# A minibinder against a DUF2703 domain protein

The binder covers a mostly helical face of a DUF2703 domain-containing protein from Caldimicrobium sp., where hydrophobic side chains lie among charged ones beside an acidic tail. The starting design, 94 residues long, meets this face with helices 2, 4 and 5. All structures and binding outcomes here are computed estimates, and none has been measured.

Target: MEEKMEEKELINRIRALHFLAGVLVNQQNDPRCSVCKSRVKVIEDAKEELEKLESNLANTTIPEPFERVYKRMKELFSEIKVPENPIPQRKEGRCFFADEDCLIKECFDVYEDLLSED

Starting binder: MSEEEKYERFKEYLLKLAKKPLFRALKDVFENEKIVKELFEALLERRKNGVDAFEAYIKINKKYGLSDFTLYLISAAMSMVNKYLKKLEKEEKQ

Folding the sequences together gives this model.
């Protein structure tokens, strides 16, 4: 059962996914994060959310500035590369960041904040 | 809280945020007083009309020649600091 999203929720999701897509593309230039298995999971989840958003936008009008952001967001998703041989994130050996400095975790926290933005 | 106090808290928050790995690319942006003042004015002017804030960020980004990468980081940072300032306002009221 699919429930129609309200305009505010659609805008929040556009904003959040735009941010997430941008971070995911940027992380492709960092070998510490580009191959991380946690990043693959985030990419898969983000693509699922994009599909839901596209379905909800099929018959919905949003303010013009967010239409431009949505188009840019989709371009960013097309630039995301999924690593062929992802490596599990570990506190030792393969990742220099502590859990509290982890770019994957940080981007998730920001994404969730943006979804609930008032 | 006075508008001057809000501006100081806004600046402090953004500089602290730029120390985090995700937002480090915005360090030079948030150290530029002209940009930060314009961001603050855009935030205050557009707070009750959230949608218009995005247009202001796009215009500021274009005015200062900032990349598309910085646009989505700036947008996220503004949402986060707005939430922070609202929290401070609630605590002051109580």
């Amino acid at each position: 059962m699919e429930e129609k999203m309200e305009e505010k929720e659609l805008i929040n999701r556009i904003r959040a996914l735009h941010f997430l897509a941008g971070v995911l593309v940027n992380q492709q230039n960092d070998p510490r994060c580009s191959v991380c298995k946690s990043r693959v999971k985030v990419i898969e989840d983000a693509k699922e959310e994009l599909e839901k958003l596209e379905s909800n936008l099929a018959n919905t009008t949003i303010p013009e500035p967010f239409e431009r952001v949505y188009k840019r967001m989709k371009e960013l998703f097309s630039e995301i590369k999924v690593p062929e041989n992802p490596i599990p994130q570990r506190k030792e050996g393969r990742c220099f960041f502590a859990d509290e400095d982890c770019l994957i975790k940080e981007c998730f926290d920001v994404y969730e904040d943006l979804l609930s933005e008032d | 809280m006075s508008e001057e106090e809000k501006y100081e808290r806004f600046k402090e928050y953004l500089l602290k945020l730029a120390k985090k790995p995700l937002f480090r690319a915005l360090k030079d942006v948030f150290e530029n007083e002209k940009i930060v003042k314009e961001l603050f004015e855009a935030l205050l002017e557009r707070r009750k009309n959230g949608v218009d804030a995005f247009e202001a960020y796009i215009k500021i980004n274009k005015k200062y020649g900032l990349s598309d990468f910085t646009l989505y980081l700036i947008s996220a940072a503004m949402s986060m600091v707005n939430k922070y300032l609202k929290k401070l306002e609630k605590e002051e009221k109580q």

Each mutant is compared with the parent sequence, the best design so far. Changed positions and numbered helices are always the binder's.

## Helix 2 and the ends of helix 5

Q: What follows from P to M at position 21, L to A at 22 and K to R at 86?

A: The mutant is predicted to bind much worse, with no reliable pose. In the parent sequence, helix 2's L22 rests against target F19, V23, E106 and C107. Alanine offers less surface, but any of the changes could be responsible.

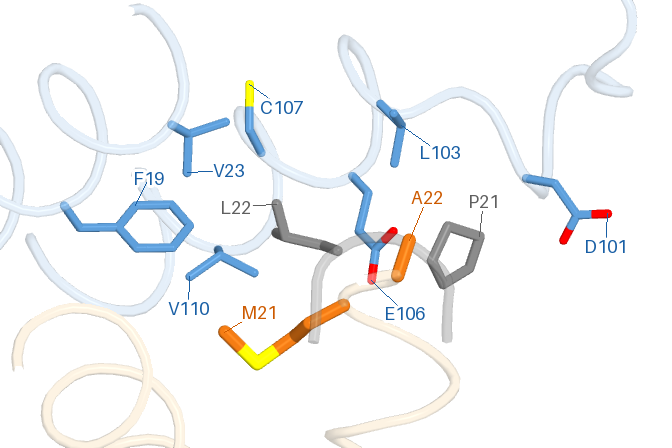
Changes at 21 and 22, overlaid on the parent pose near target F19, V23 and E106, with old side chains gray, new ones orange and target residues blue. These views use one predicted model apiece and draw its polar contacts as dashes; the description keeps to bonds found in a majority of the models.

Q: What about E to D at position 55, D to Q at 68 and L to F at 73?

A: Much worse binding is predicted, and the placement is uncertain. Originally, binder E55 in helix 4 touches target P65, and binder D68 in helix 5 forms a salt bridge with target R72, which neutral glutamine cannot do.

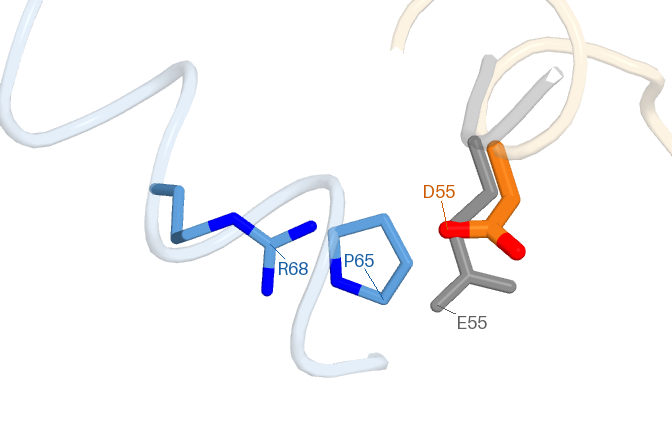
E to D at position 55, near target P65 and R68.

Q: How do L to A at position 22, S to N at 79 and K to L at 83 fare?

A: This mutant is predicted to bind about as well, so the parent sequence stays. The binder shifts, bringing A22 against target L103. Binder N79 and L83 trade polar bonds to the target's tail for packing, on target F19 and V110 among others, which may offset the losses.

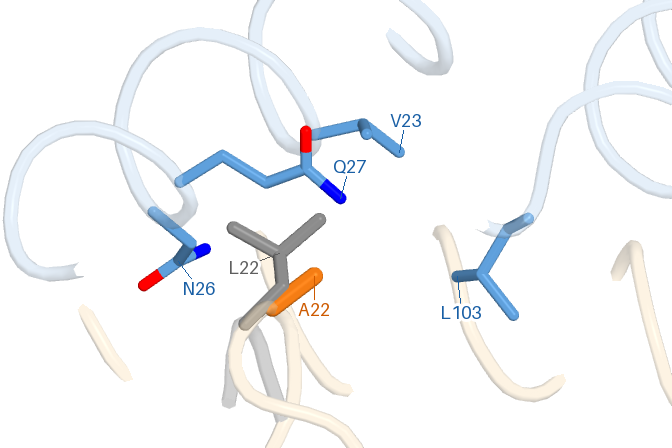
L to A at position 22, with the old binder overlaid on the new pose near target V23 and L103.

## The middle of the interface

Q: What happens with P to F at position 21, F to L at 69 and Y to L at 72?

A: It is predicted to bind worse, and no dependable pose emerges. The replaced helix 5 rings lie against the target, F69 on N26 and Y72 on H18, G22 and L76. Leucine may fit these surfaces differently.

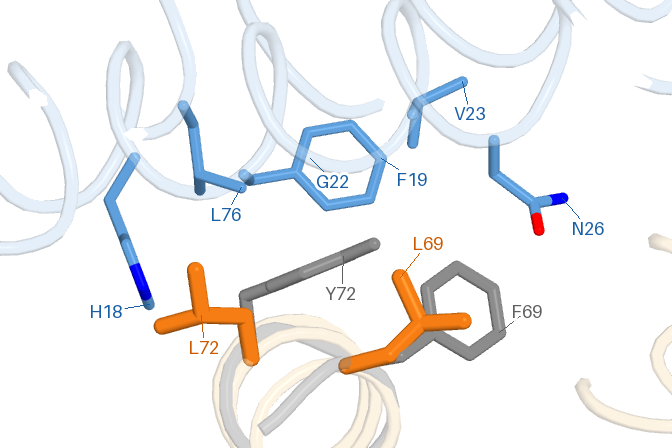
Leucines at 69 and 72, overlaid on the parent pose near target H18, G22 and N26.

Q: And L to E at position 22, F to E at 69 and Y to D at 72?

A: The prediction is much worse binding, without a trustworthy complex. Acids replace side chains that pack against the target. Burying charge is costly, and target E106 might repel binder E22.

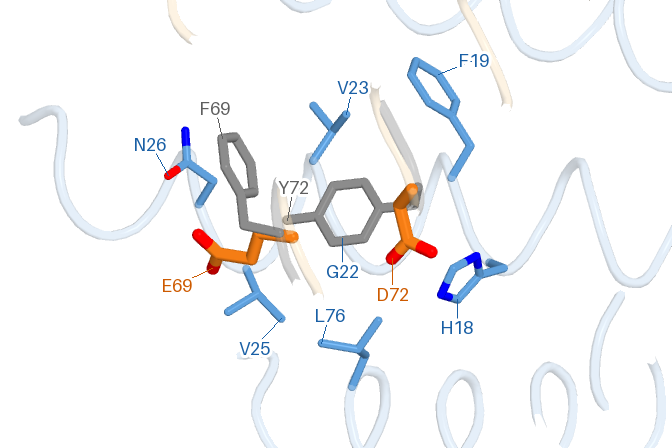
Acids at 69 and 72, overlaid on the parent pose near target H18, G22 and N26.

Q: What comes of L to F at position 22, V to S at 51 and E to L at 55?

A: Predicted binding is worse, and the pose is unresolved. A rigid ring may fit poorly where binder L22 meets target F19 and V23. Binder V51, in a loop, has no lasting contact to lose.

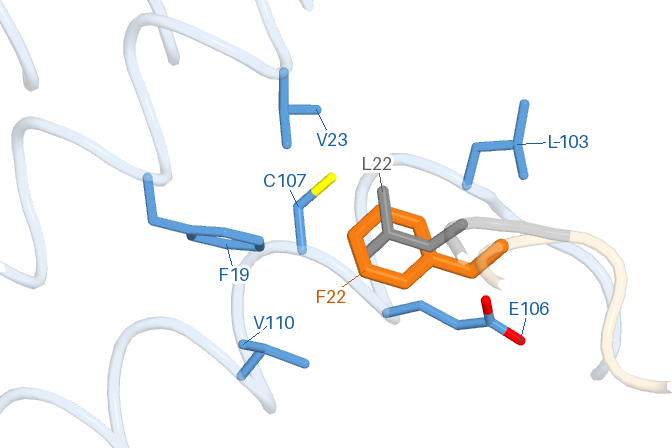
L to F at position 22, near target F19, V23 and E106.

Q: How about V to F at position 51, Y to M at 72 and L to I at 73?

A: The mutant is predicted to bind worse. Binder M72 keeps tyrosine's partners and I73 packs on target F19, so local contacts explain little. Farther away, binder L22 loses target V23 and C107.

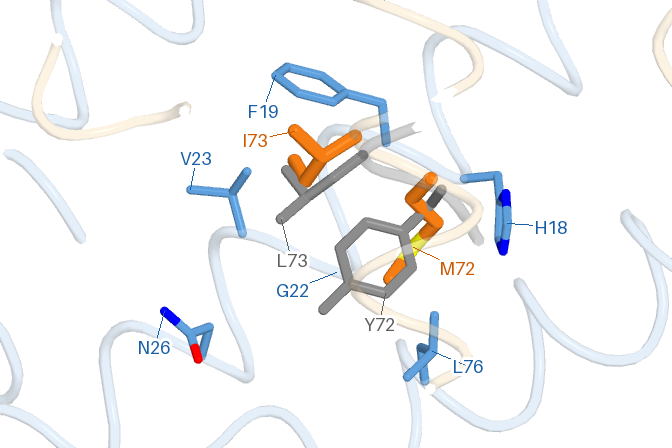
Changes at 72 and 73, near target H18, F19 and G22.

Q: What do F to H at position 23, E to A at 55 and L to F at 73 do?

A: Worse binding is expected, with no convincing placement. Binder F23 in helix 2 normally covers target V110, a hydrophobic partner that may suit polar histidine less.

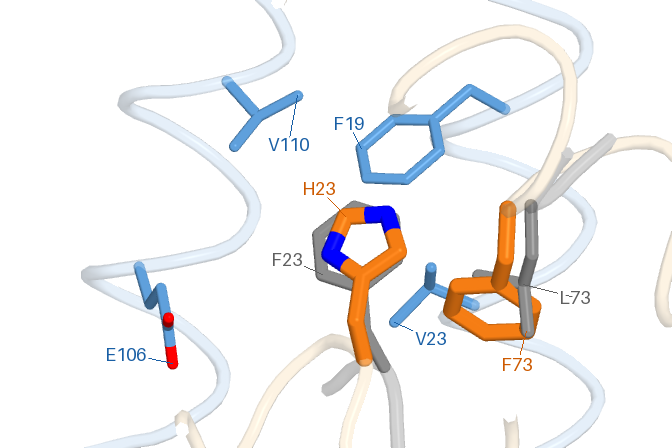
Changes at 23 and 73, near target F19, V23 and V110.

Q: What about F to D at position 54, D to F at 68 and F to M at 69?

A: This one is predicted to bind worse. Binder D54 still touches target V69, but puts charge against hydrocarbon. Binder F68 packs on target R72 without the salt bridge. Either cost could outweigh binder M69 reaching target V25.

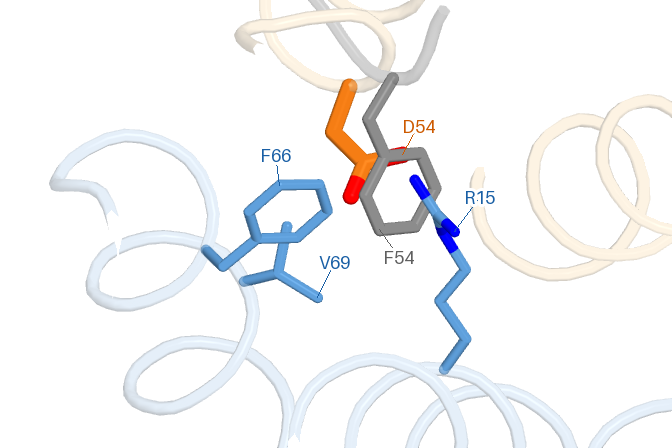
F to D at position 54, near target R15, F66 and V69.

Q: What follows from I to S at position 58, L to I at 73 and A to T at 76?

A: It is predicted to bind much worse, and its position on the target is unclear. Binder A76 sits against target F19 and L114, where branched threonine may be crowded. Threonine and isoleucine also favor helices less than the residues they replace.

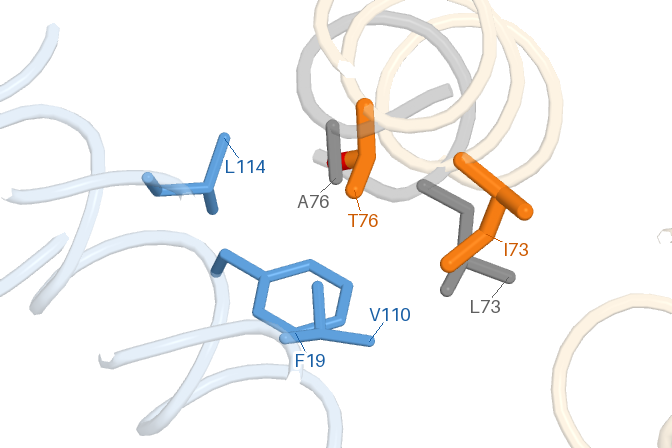
Changes at 73 and 76, near target F19, V110 and L114.

Q: And L to E at position 22, D to F at 68 and L to M at 73?

A: Predicted binding is much worse, with no credible pose. Glutamate again replaces the leucine beside target F19 and E106, while the acid that pairs with target R72 disappears.

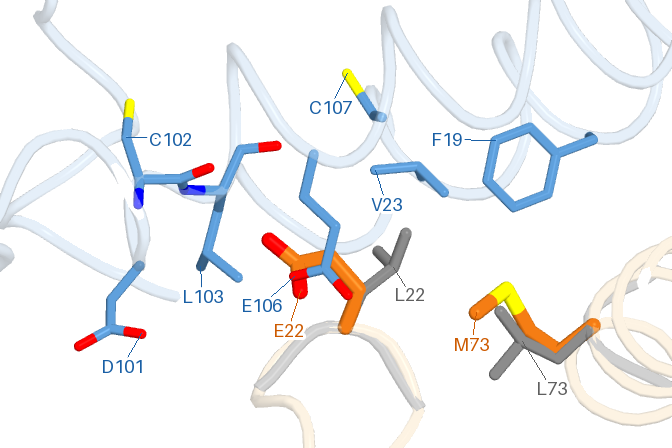
Changes at 22 and 73, overlaid on the parent pose near target F19, V23 and E106.

## Helix 5 and the target's acidic tail

Q: How do F to Q at position 10, F to Y at 69 and M to L at 80 fare?

A: The mutant is predicted to bind better and becomes the parent sequence. Binder Q10 in helix 1 makes no lasting contact, Y69 only grazes target N26, and position 80 moves from target V110 to D113. Binder N82 gains a hydrogen bond to target E117, but D68 loses its salt bridge. These contacts do not clearly explain the gain.

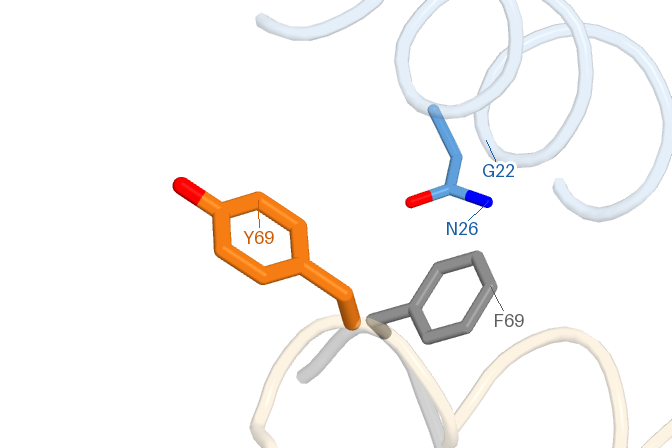
F to Y at position 69, near target G22 and N26.

Q: What happens with R to S at position 46, R to K at 47 and K to F at 83?

A: Much worse binding is predicted, and the pose becomes uncertain. In the parent sequence, helix 3's R46 pairs with target E117, and binder K83 hydrogen-bonds to target S116 and the D113 backbone. Removing positive charge beside this acidic stretch probably hurts.

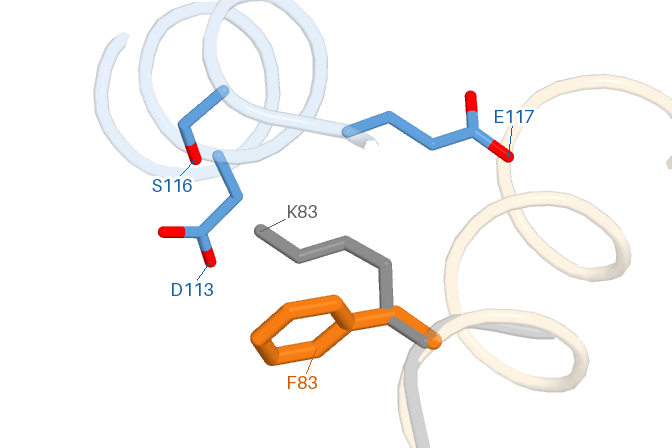
K to F at position 83, overlaid on the parent pose near target D113, S116 and E117.

Q: What about F to L at position 23, L to W at 80 and K to S at 86?

A: It is predicted to bind much worse. Binder W80 spreads across target V110, L114 and E117, but binder S86 lacks lysine's bond to the target D118 backbone, and binder N82 loses target E117. Added bulk may disturb these polar contacts.

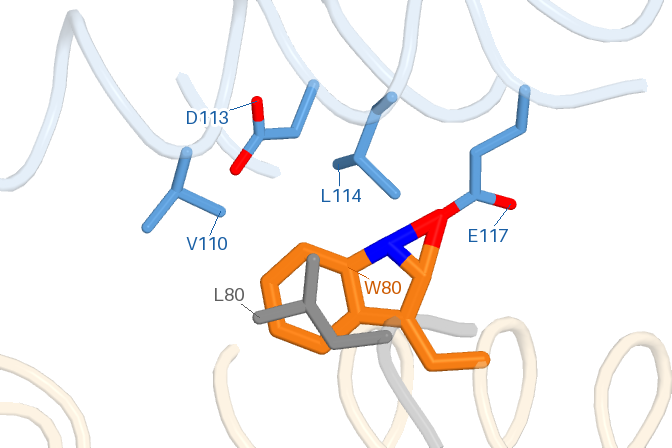
L to W at position 80, near target V110, L114 and E117.

Q: And F to H at position 23, K to V at 83 and K to R at 86?

A: The prediction is much worse binding. Binder H23 and V83 make no sustained contact, and R86 merely brushes target D118. Binder N82 also loses its bond, suggesting a looser hold on the tail.

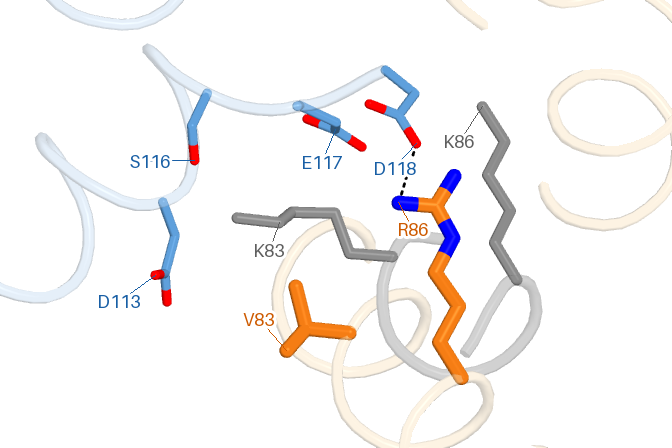
Changes at 83 and 86, near target D113, S116, E117 and D118.

## Around the target's H18 and F19

Q: What comes of P to Y at position 21, R to E at 24 and Y to T at 72?

A: This mutant is predicted to bind worse. Reversing the charge at 24 removes a salt bridge to target E100. The binder shifts: Y21 moves onto target F19, V23 and C107, T72 meets target R15, H18 and V69, and L22 loses target V23 and E106.

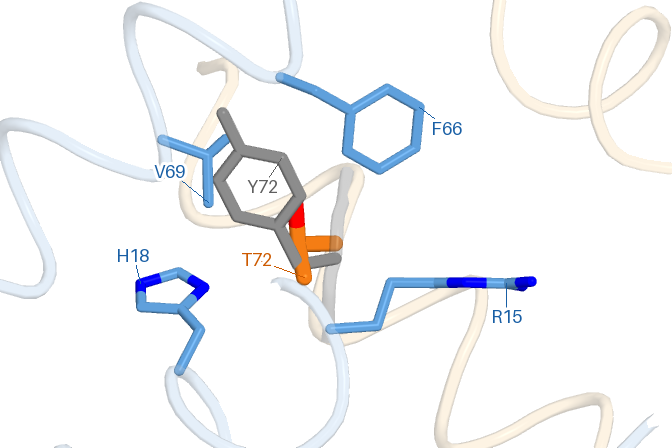
Y to T at position 72, with the old binder overlaid on the new pose near target R15, H18 and V69.

Q: How about R to K at position 24, V to K at 51 and Y to G at 72?

A: It is predicted to bind better and becomes the parent sequence. Binder K24 only skims target E100, K51 has no stable partner, and G72 lightly touches target H18 and F19. However, binder F54 gains target R15 and F66, and binder E55 also reaches F66. Removing the whole side chain at 72 may let helix 4 settle closer, though that change is never tested alone.

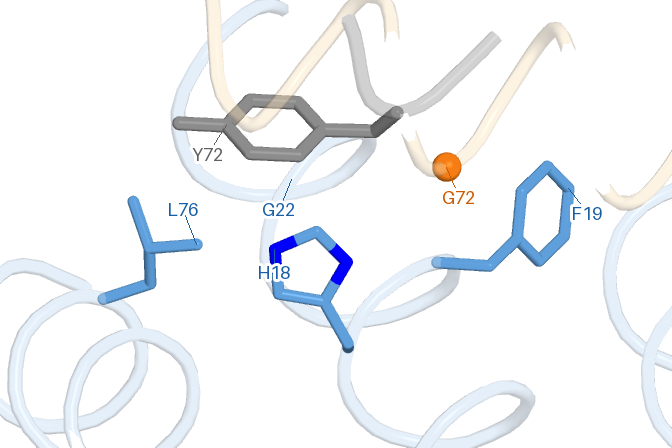
Y to G at position 72, near target H18, F19 and G22.

Q: What do G to F at position 72, L to Y at 73 and K to Q at 86 do?

A: Worse binding is predicted. Binder F72 covers target H18, F19 and G22, and binder Y73 hydrogen-bonds to target N26. Yet helix 4 loses packing on target F66 and V69, so the rings may prop it away.

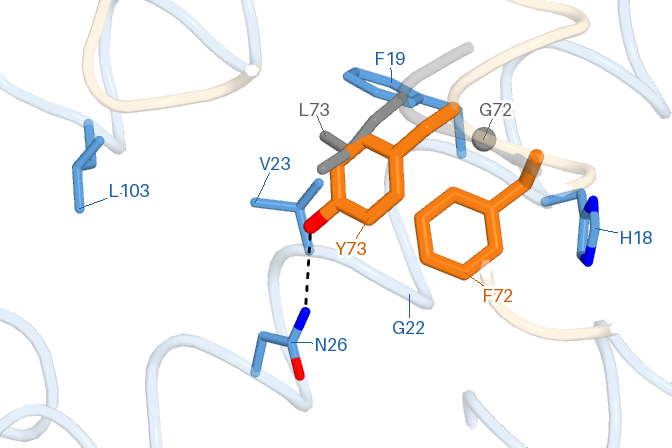
Changes at 72 and 73, near target H18, F19, G22 and N26.

## The whole interface

The best design carries Q10, K24, K51, Y69, G72 and L80. It is predicted to bind much better than the start, with a confidently modelled interface.

Final binder: MSEEEKYERQKEYLLKLAKKPLFKALKDVFENEKIVKELFEALLERRKNGKDAFEAYIKINKKYGLSDYTLGLISAAMSLVNKYLKKLEKEEKQ

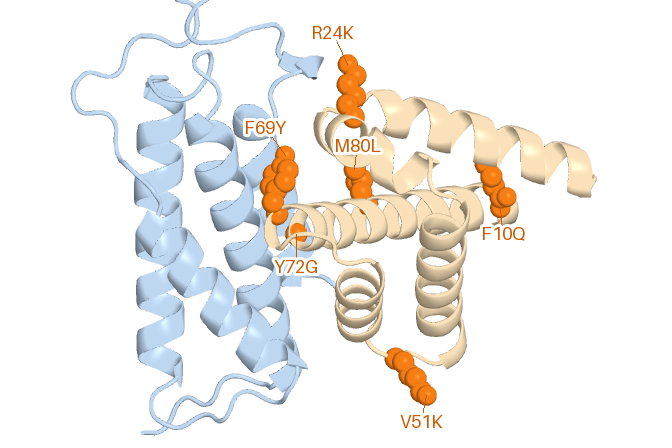
The final complex, with the target pale blue, the binder pale orange and changed side chains as orange spheres.

The predictions favor hydrophobic binder residues F54 and I58 over target F66 and V69, and L73 and small A76 against target F19, with glycine at neighboring position 72. Binder P21 rests by target L103, and Y69 offers packing and a hydrogen bond to target N26.

Around this core they favor complementary polar groups: binder D52 for target K8, D68 for target H18 and R72, S75 for target R15, and R46 and S79 for target E117. Since changes always come in groups, these preferences are inferences. The predictions argue against acids at 22 or 54, renewed bulk at 72, and stripping the positive side chains that face the target's acidic tail.